Q: The target is a DUF493 domain-containing protein from Bacteroidota: MNAKFDLSSFREKLDAHSSFPTLYMFKFIVPKGKENQLASLLPNNEMKLKASSKGTYISATIQVMMPSSDAIIDVYLRASKIDGVIAL

The starting binder is a nanobody, numbered sequentially: QVQLVESGGGVVQPGRSLRLSCAASGFTLSDYTGGWYRQAPGKQRELVASIAIKTGITNYADSVKGRFTISRDNSKNTMYLQMNSLKPEDTAVYYCATAGDYDGDPYDYWGQGTQVTVSS

Modelled complex:
């Protein structure tokens, strides 16, 4: 999967600039109706949702205490399997 | 004025390749998450590929994985979609769009679209 190569630079930045555990902010855009799939990635965490003016897309912001860079990357990899998700 | 302009669409036979371009003006493309969407007649618009600003992660619809590649050239303020091994089911109008990583509205800027037709 090409995501492995695309992640190497990001992992390096996380390792260099974070003291774990750290509060991490995830931001995603999903098509309307996909927000529950996104919520299942980070159960028991509050998502801030904002709809587009036409209601086609939902922006989701989730702040989560993350134990490691590998944990953060795992969320992004799992999120990438949701059809139509965009990571910000 | 902010503008996204798609080009590179056309009519091709199955198995051939096309490269779509999305030129941005009025803003810096690399400050935004970029995406390609497509809409076939009678279907809802769907995300085809995206490249995230923060992580550099590319994401692809299952139907195009291994065949399509999103990329960008920041010196030309342009995003690309390389489409290989095209199939009739890839026939659609293709749009580029951007999304910010701000706490503001989740709205994107959209291009006008470019038609891709794959037929024998």
């Amino acid at each position: 999967m090409n995501a492995k190569f695309d992640l190497s630079s990001f992992r390096e930045k996380l390792d260099a600039h974070s003291s774990f555990p750290t509060l991490y902010m995830f931001k995603f855009i999903v098509p309307k109706g996909k927000e529950n799939q996104l919520a299942s990635l980070l159960p028991n965490n509050e998502m801030k949702l904002k709809a587009s003016s036409k209601g086609t897309y939902i922006s989701a912001t989730i702040q989560v205490m993350m134990p490691s860079s590998d944990a953060i990357i795992d969320v992004y990899l799992r999120a990438s399997k949701i059809d139509g998700v965009i990571a910000l | 004025q902010v503008q996204l302009v798609e080009s590179g669409g056309g009519v091709v036979q199955p198995g051939r390749s096309l490269r779509l371009s999305c030129a941005a003006s009025g803003f810096t493309l690399s400050d935004y998450t970029g995406g390609w969407y497509r809409q076939a007649p009678g279907k809802q618009r769907e995300l085809v590929a995206s490249i995230a600003i923060k992580t550099g992660i590319t994401n692809y619809a299952d139907s195009v994985k291994g065949r399509f590649t999103i990329s960008r050239d920041n010196s030309k303020n342009t995003m690309y979609l390389q489409m290989n091994s095209l199939k009739p089911e890839d026939t659609a109008v293709y749009y580029c769009a951007t999304a910010g990583d701000y706490d503001g509205d989740p709205y994107d800027y959209w291009g006008q679209g470019t038609q891709v037709t794959v037929s024998s």

Where do they meet?

A: Binder CDR2 lies against target helix residues F10, Y76 and S80. CDR1 and framework L47 cover the target's tail, G84 to L88, while CDR3 reaches target K27, I29, K50 and S52. All structures and binding effects here come from computation rather than measurement.

Q: Does swapping T to I at position 33, A to Y at 99, and D to Y at 101 and 108 weaken the binder?

A: Yes, predicted binding is weaker. Originally, binder T33 hydrogen-bonds to target A87's backbone, and binder D101's backbone to target K27. The candidate cannot be placed reliably, so the cause is unclear. The start remains our reference, the design to beat.

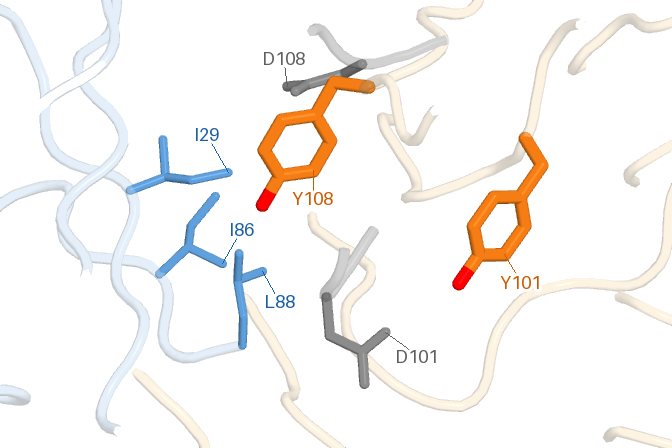
D to Y at 101 and 108, overlaid on the earlier pose near target I29, I86 and L88, with old side chains gray, new ones orange and target residues blue. Each close-up shows one of several predicted models, with close polar atoms joined by dashes; the text goes by what most predictions agree on, which may be fewer bonds.

Q: Do T to S at 33, K to I at 54, G to T at 100 and D to E at 101 leave binding unchanged?

A: No, modelled binding goes down. Binder T33, K54 and G100 all border target L88, so that corner may be disturbed, but the new arrangement is uncertain.

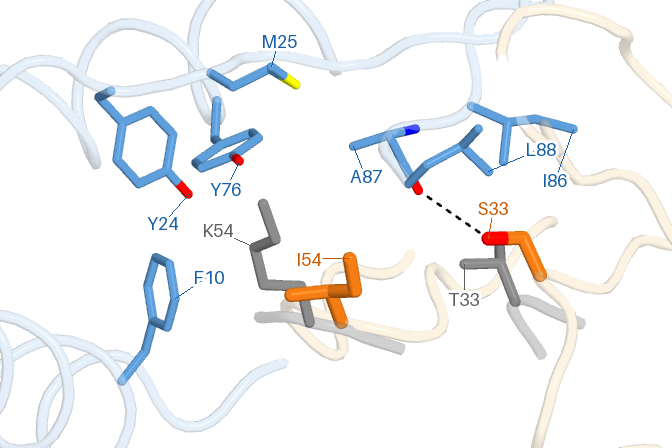
T to S at 33 and K to I at 54, near target M25 and L88.

Q: Say whether T to E at position 58 raises binding.

A: It does in the prediction, making this the reference. In CDR2, T58 only grazes target D6, whereas E58 rests against target K4 and pairs with it backbone to backbone. The binder shifts, losing hydrogen bonds to target V85 and K50 while its Y60 pairs with target N2. This strand-like pairing plausibly outweighs the losses.

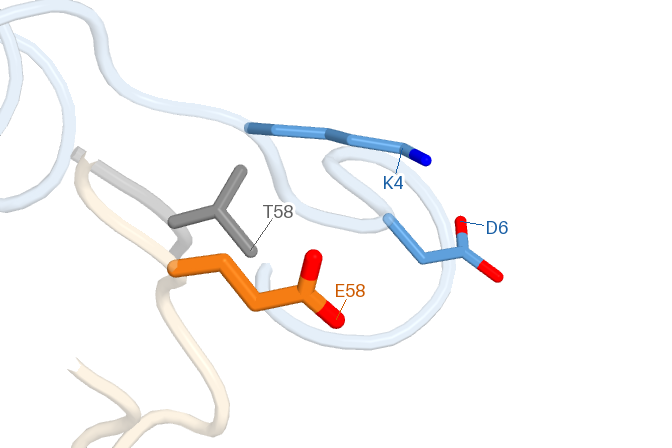
T to E at 58, near target K4 and D6.

Q: Is binding weaker with T to I at 33 and E back to T at 58?

A: Yes, it is predicted to be far weaker. The swaps replace binder residues touching target L88 and K4. Losing the pairing may contribute, though no dependable structure shows it.

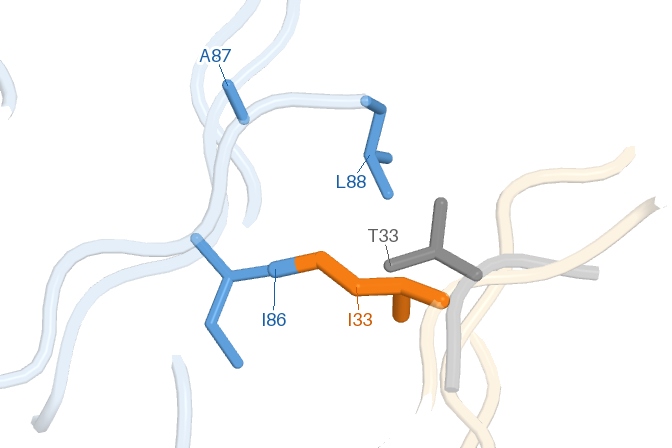
T to I at 33, near target I86, A87 and L88.

Q: Is binding the same after T to I at 55 and E to A at 58?

A: No, computed binding falls. Binder I55 touches target F10 and Y76 as threonine does. Binder A58 keeps the backbone bond to target K4 but loses the packing, suggesting that glutamate's longer side chain matters. The pose also moves, so neither swap is clearly responsible.

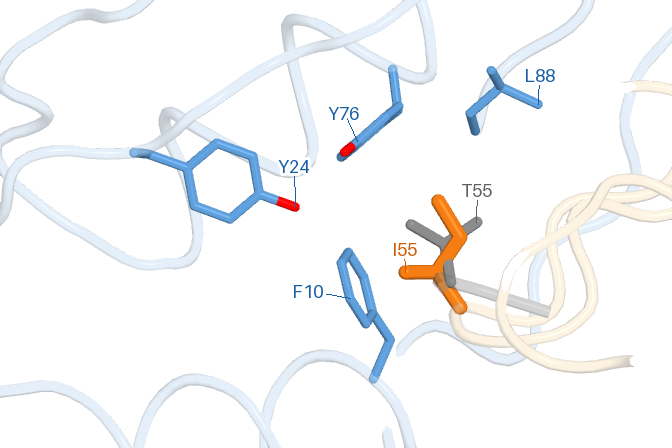
T to I at 55, near target F10 and Y76.

Q: Do T to N at 33 and K to E at 54 raise binding?

A: They don't; they lower predicted binding. Binder N33 still meets target L88, but E54 loses lysine's hydrogen bond to target M25's backbone, and the pose shifts. A carboxylate cannot donate that bond, which may explain part of the drop.

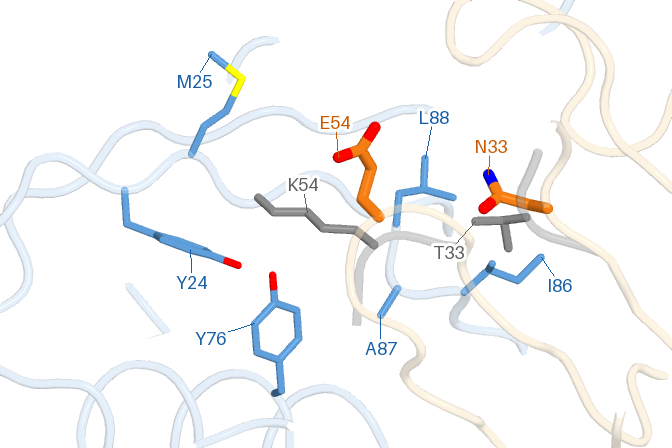
K to E at 54 and T to N at 33, near target M25 and L88.

Q: Might N to I at 59 and Y to F at 107 make a weaker binder?

A: Not weaker; predicted to be stronger, in fact, and both carry forward. Binder N59 touches target M1, while I59 also reaches A3, V85 and I86. In CDR3, F107 settles against target I29 and Y57, where tyrosine makes little contact. Both swaps seem to suit these largely nonpolar surfaces.

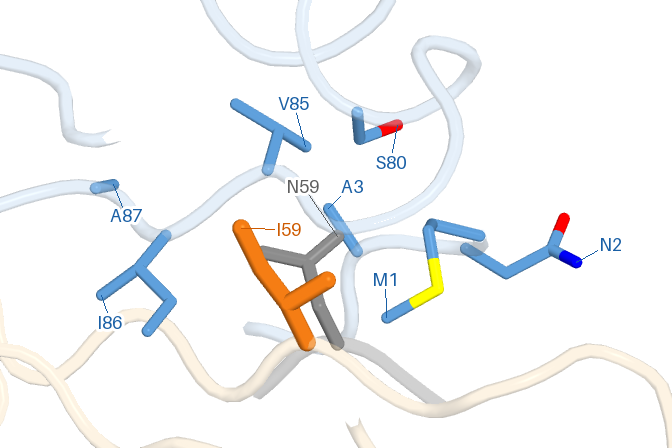
N to I at 59, among target M1, A3, V85 and I86.

Q: Does binding hold steady with T to S at 33, K to R at 54, D to G at 103 and P to V at 106?

A: No, modelled binding goes up, giving a new reference. Binder S33 eases away from target L88, but R54 turns lysine's glancing contacts into hydrogen bonds with the target backbone at M25 and L88. Binder V106 adds target I29 and K50. The backbones of binder G103 and G104 bond to target K50, and binder D105 to target S53. Glycine's flexibility may help CDR3 settle, though no swap is isolated.

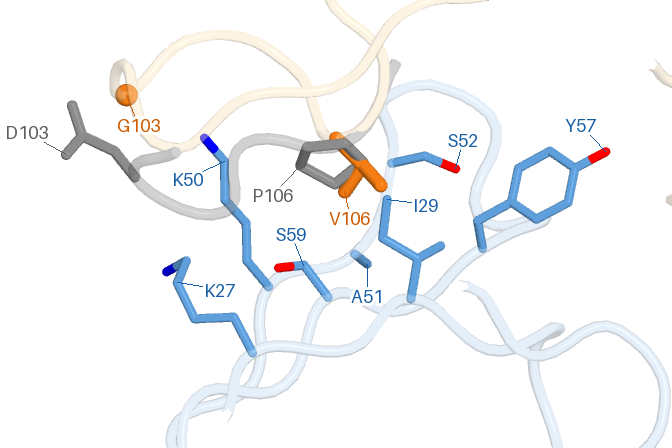
P to V at 106 and D to G at 103, near target I29, K50 and S52.

Q: Do R to W at 54 and I to W at 57 weaken binding?

A: Yes, greatly, by prediction. Binder R54 bonds to the target backbone, and binder I57 fits against target F5 and Y76. Tryptophans may be too bulky here, but there is no trustworthy pose to check.

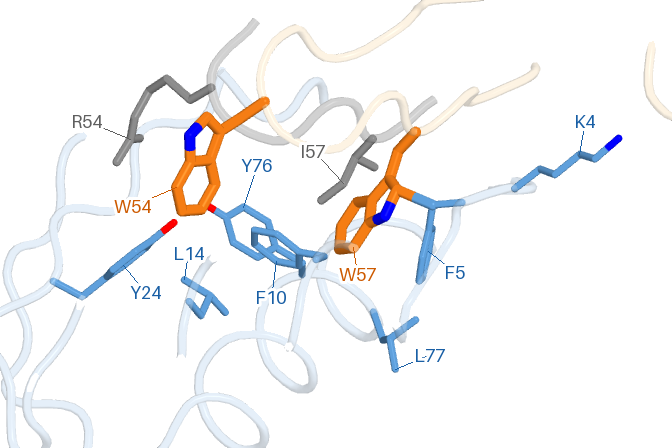
I to W at 57 and R to W at 54, near target F5, F10 and Y76.

Q: Is binding unchanged by S to Y at 50, A to T at 52, G to A at 56 and I to A at 59?

A: No, computed binding drops sharply. Small binder residues S50 and A52 sit against the target's tail, and binder I59 covers target M1, A3 and V85. Crowding and lost nonpolar contact are plausible, although the candidate's placement is unresolved.

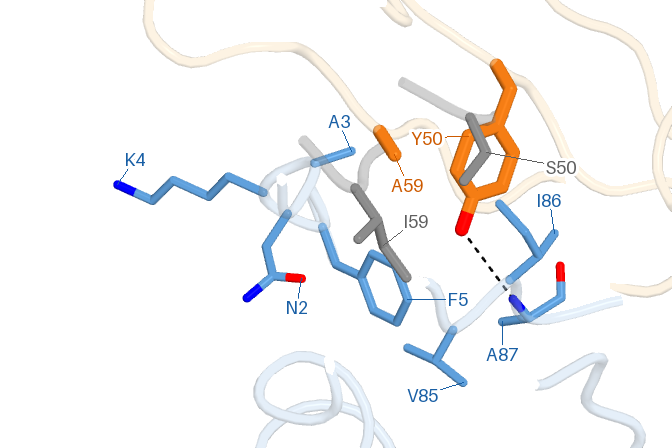
I to A at 59 and S to Y at 50, near target A3, V85 and I86.

Q: Say whether E to Y at 58 and V to H at 106 raise binding.

A: They don't; expected binding is much lower. Binder Y58 touches target D6 instead of pairing with K4. Binder H106 keeps target I29 but loses K50, S52 and S59. Neither ring appears to replace the old fit.

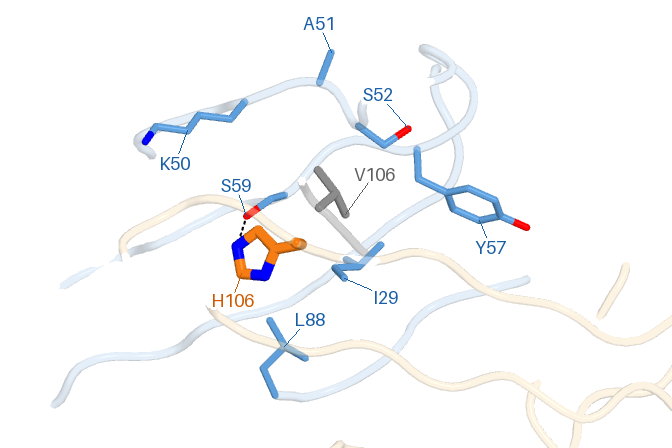
V to H at 106, near target I29, K50, S52 and S59.

Q: Is the binder weaker with S to W at 33 and E to D at 58?

A: Yes, far weaker in the prediction, with no reliable structure. Tryptophan may crowd target A87 and L88, which serine only skims. Aspartate keeps the charge but may be too short to lie along target K4.

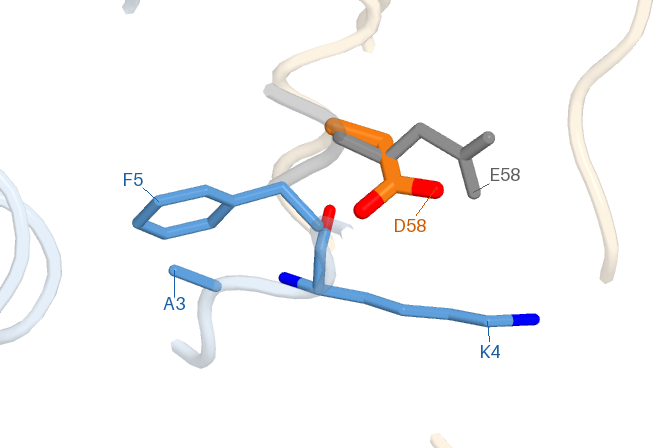
E to D at 58, overlaid on the earlier pose near target A3, K4 and F5.

Q: Do R to L at 54 and T to K at 55 leave binding as it is?

A: No, predicted binding falls steeply. Leucine's side chain cannot make arginine's hydrogen bonds to target M25 and L88. Binder K55 retains target F10 and Y76 and bonds to L88's backbone, apparently without compensating.

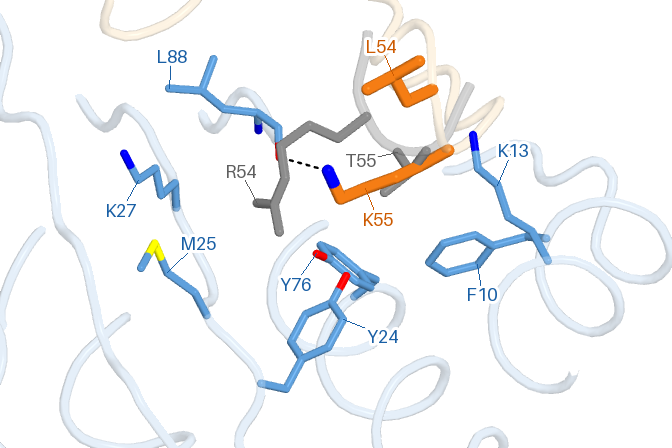
T to K at 55 and R to L at 54, near target F10, M25, Y76 and L88.

Q: Do E to T at 58 and G to D at 104 improve binding?

A: They don't; modelled binding is far lower. Binder T58 loses the pairing with target K4, and binder D104 loses glycine's backbone bond to target K50. Both CDR2 and CDR3 seem to loosen.

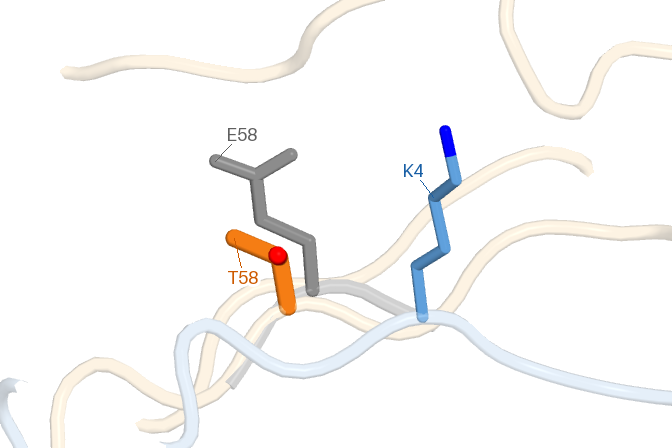
E to T at 58, beside target K4.

Q: Does binding weaken with S to R at 33, I to V at 57 and 59, and G to D at 104?

A: Yes, the computed loss is large. Binder R33 gains a bond to target A87, but the valines lose target Y76, M1 and V85, and binder D104 bonds to target S52 instead of K50. The shifted pose puts binder E58 near target D6 and binder R72 near target K13, where like charges may repel.

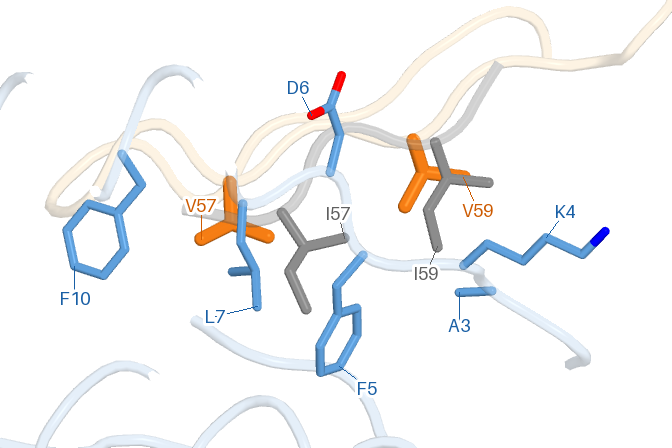
I to V at 57 and 59 near target A3, F5 and F10, with the old binder overlaid on the new pose.

Q: Is binding unaffected by G to Q at 104 and D to L at 105?

A: No, predicted binding declines. Binder Q104 loses the backbone bond to target K50, and binder L105 trades hydrogen bonds with target S53 for contact with S52. This polar loop probably suits a hydrogen-bonding partner better.

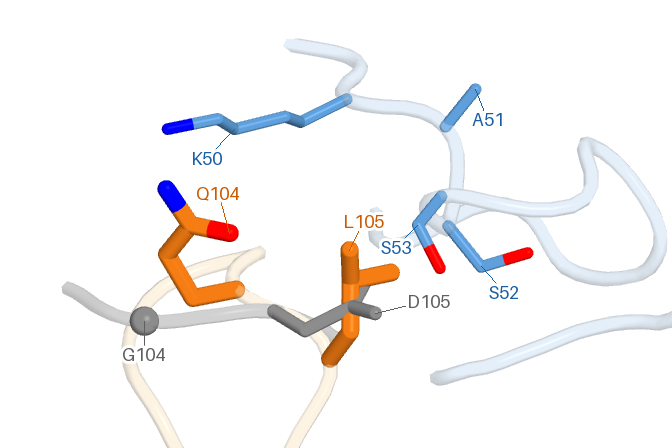
D to L at 105 and G to Q at 104, near target K50, S52 and S53.

Q: Say whether D to I at 31 and I to L at 57 raise binding.

A: They do in the prediction, and both are kept. Binder L57 retains target F5 and Y76 and adds A3, perhaps because its branching fits better. Position 31 in CDR1 has no lasting target contact either way, but an indirect contribution remains possible.

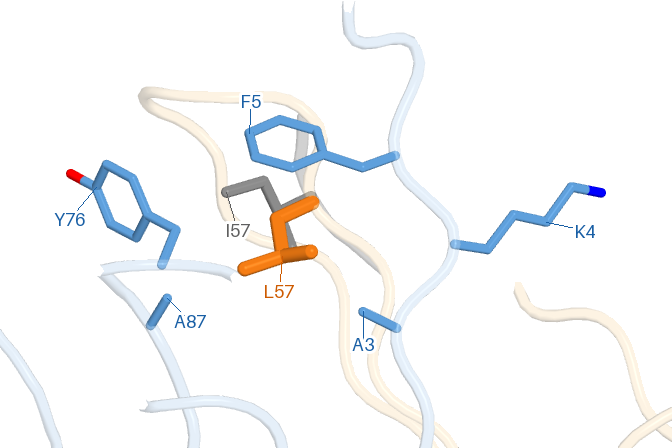
I to L at 57, near target A3, F5 and Y76.

Q: Which candidate is best overall?

A: That last one, predicted to bind far better than the start, with a confidently modelled interface: QVQLVESGGGVVQPGRSLRLSCAASGFTLSIYSGGWYRQAPGKQRELVASIAIRTGLEIYADSVKGRFTISRDNSKNTMYLQMNSLKPEDTAVYYCATAGDYGGDVFDYWGQGTQVTVSS

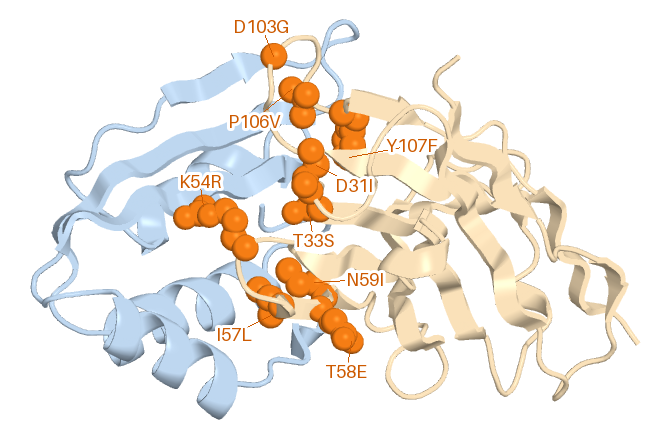
The final complex, with target pale blue, binder pale orange and side chains that differ from the start as orange spheres.

Q: What does this target want from a binder?

A: The predictions favor backbone pairing with target K4 and N2 through binder E58 and Y60. Only glutamate at 58 is supported by a lone swap; the other preferences come from combinations.

They also favor nonpolar side chains of fitting size: binder L57 against target F5 and Y76, binder I59 against target M1 and V85, and binder V106 and F107 around target I29. Framework Y37 and L47 cover target I86.

Polar contacts complete the modelled interface: binder R54 donates a hydrogen bond to target M25's backbone, binder D101 forms a salt bridge with target K27, and binder G104 and D105 hold target K50 and S53.

The predictions disfavor combinations that add bulk at binder 33 or 50, put acidic or hydrophobic residues at 54, shrink I59, or replace E58 or G104.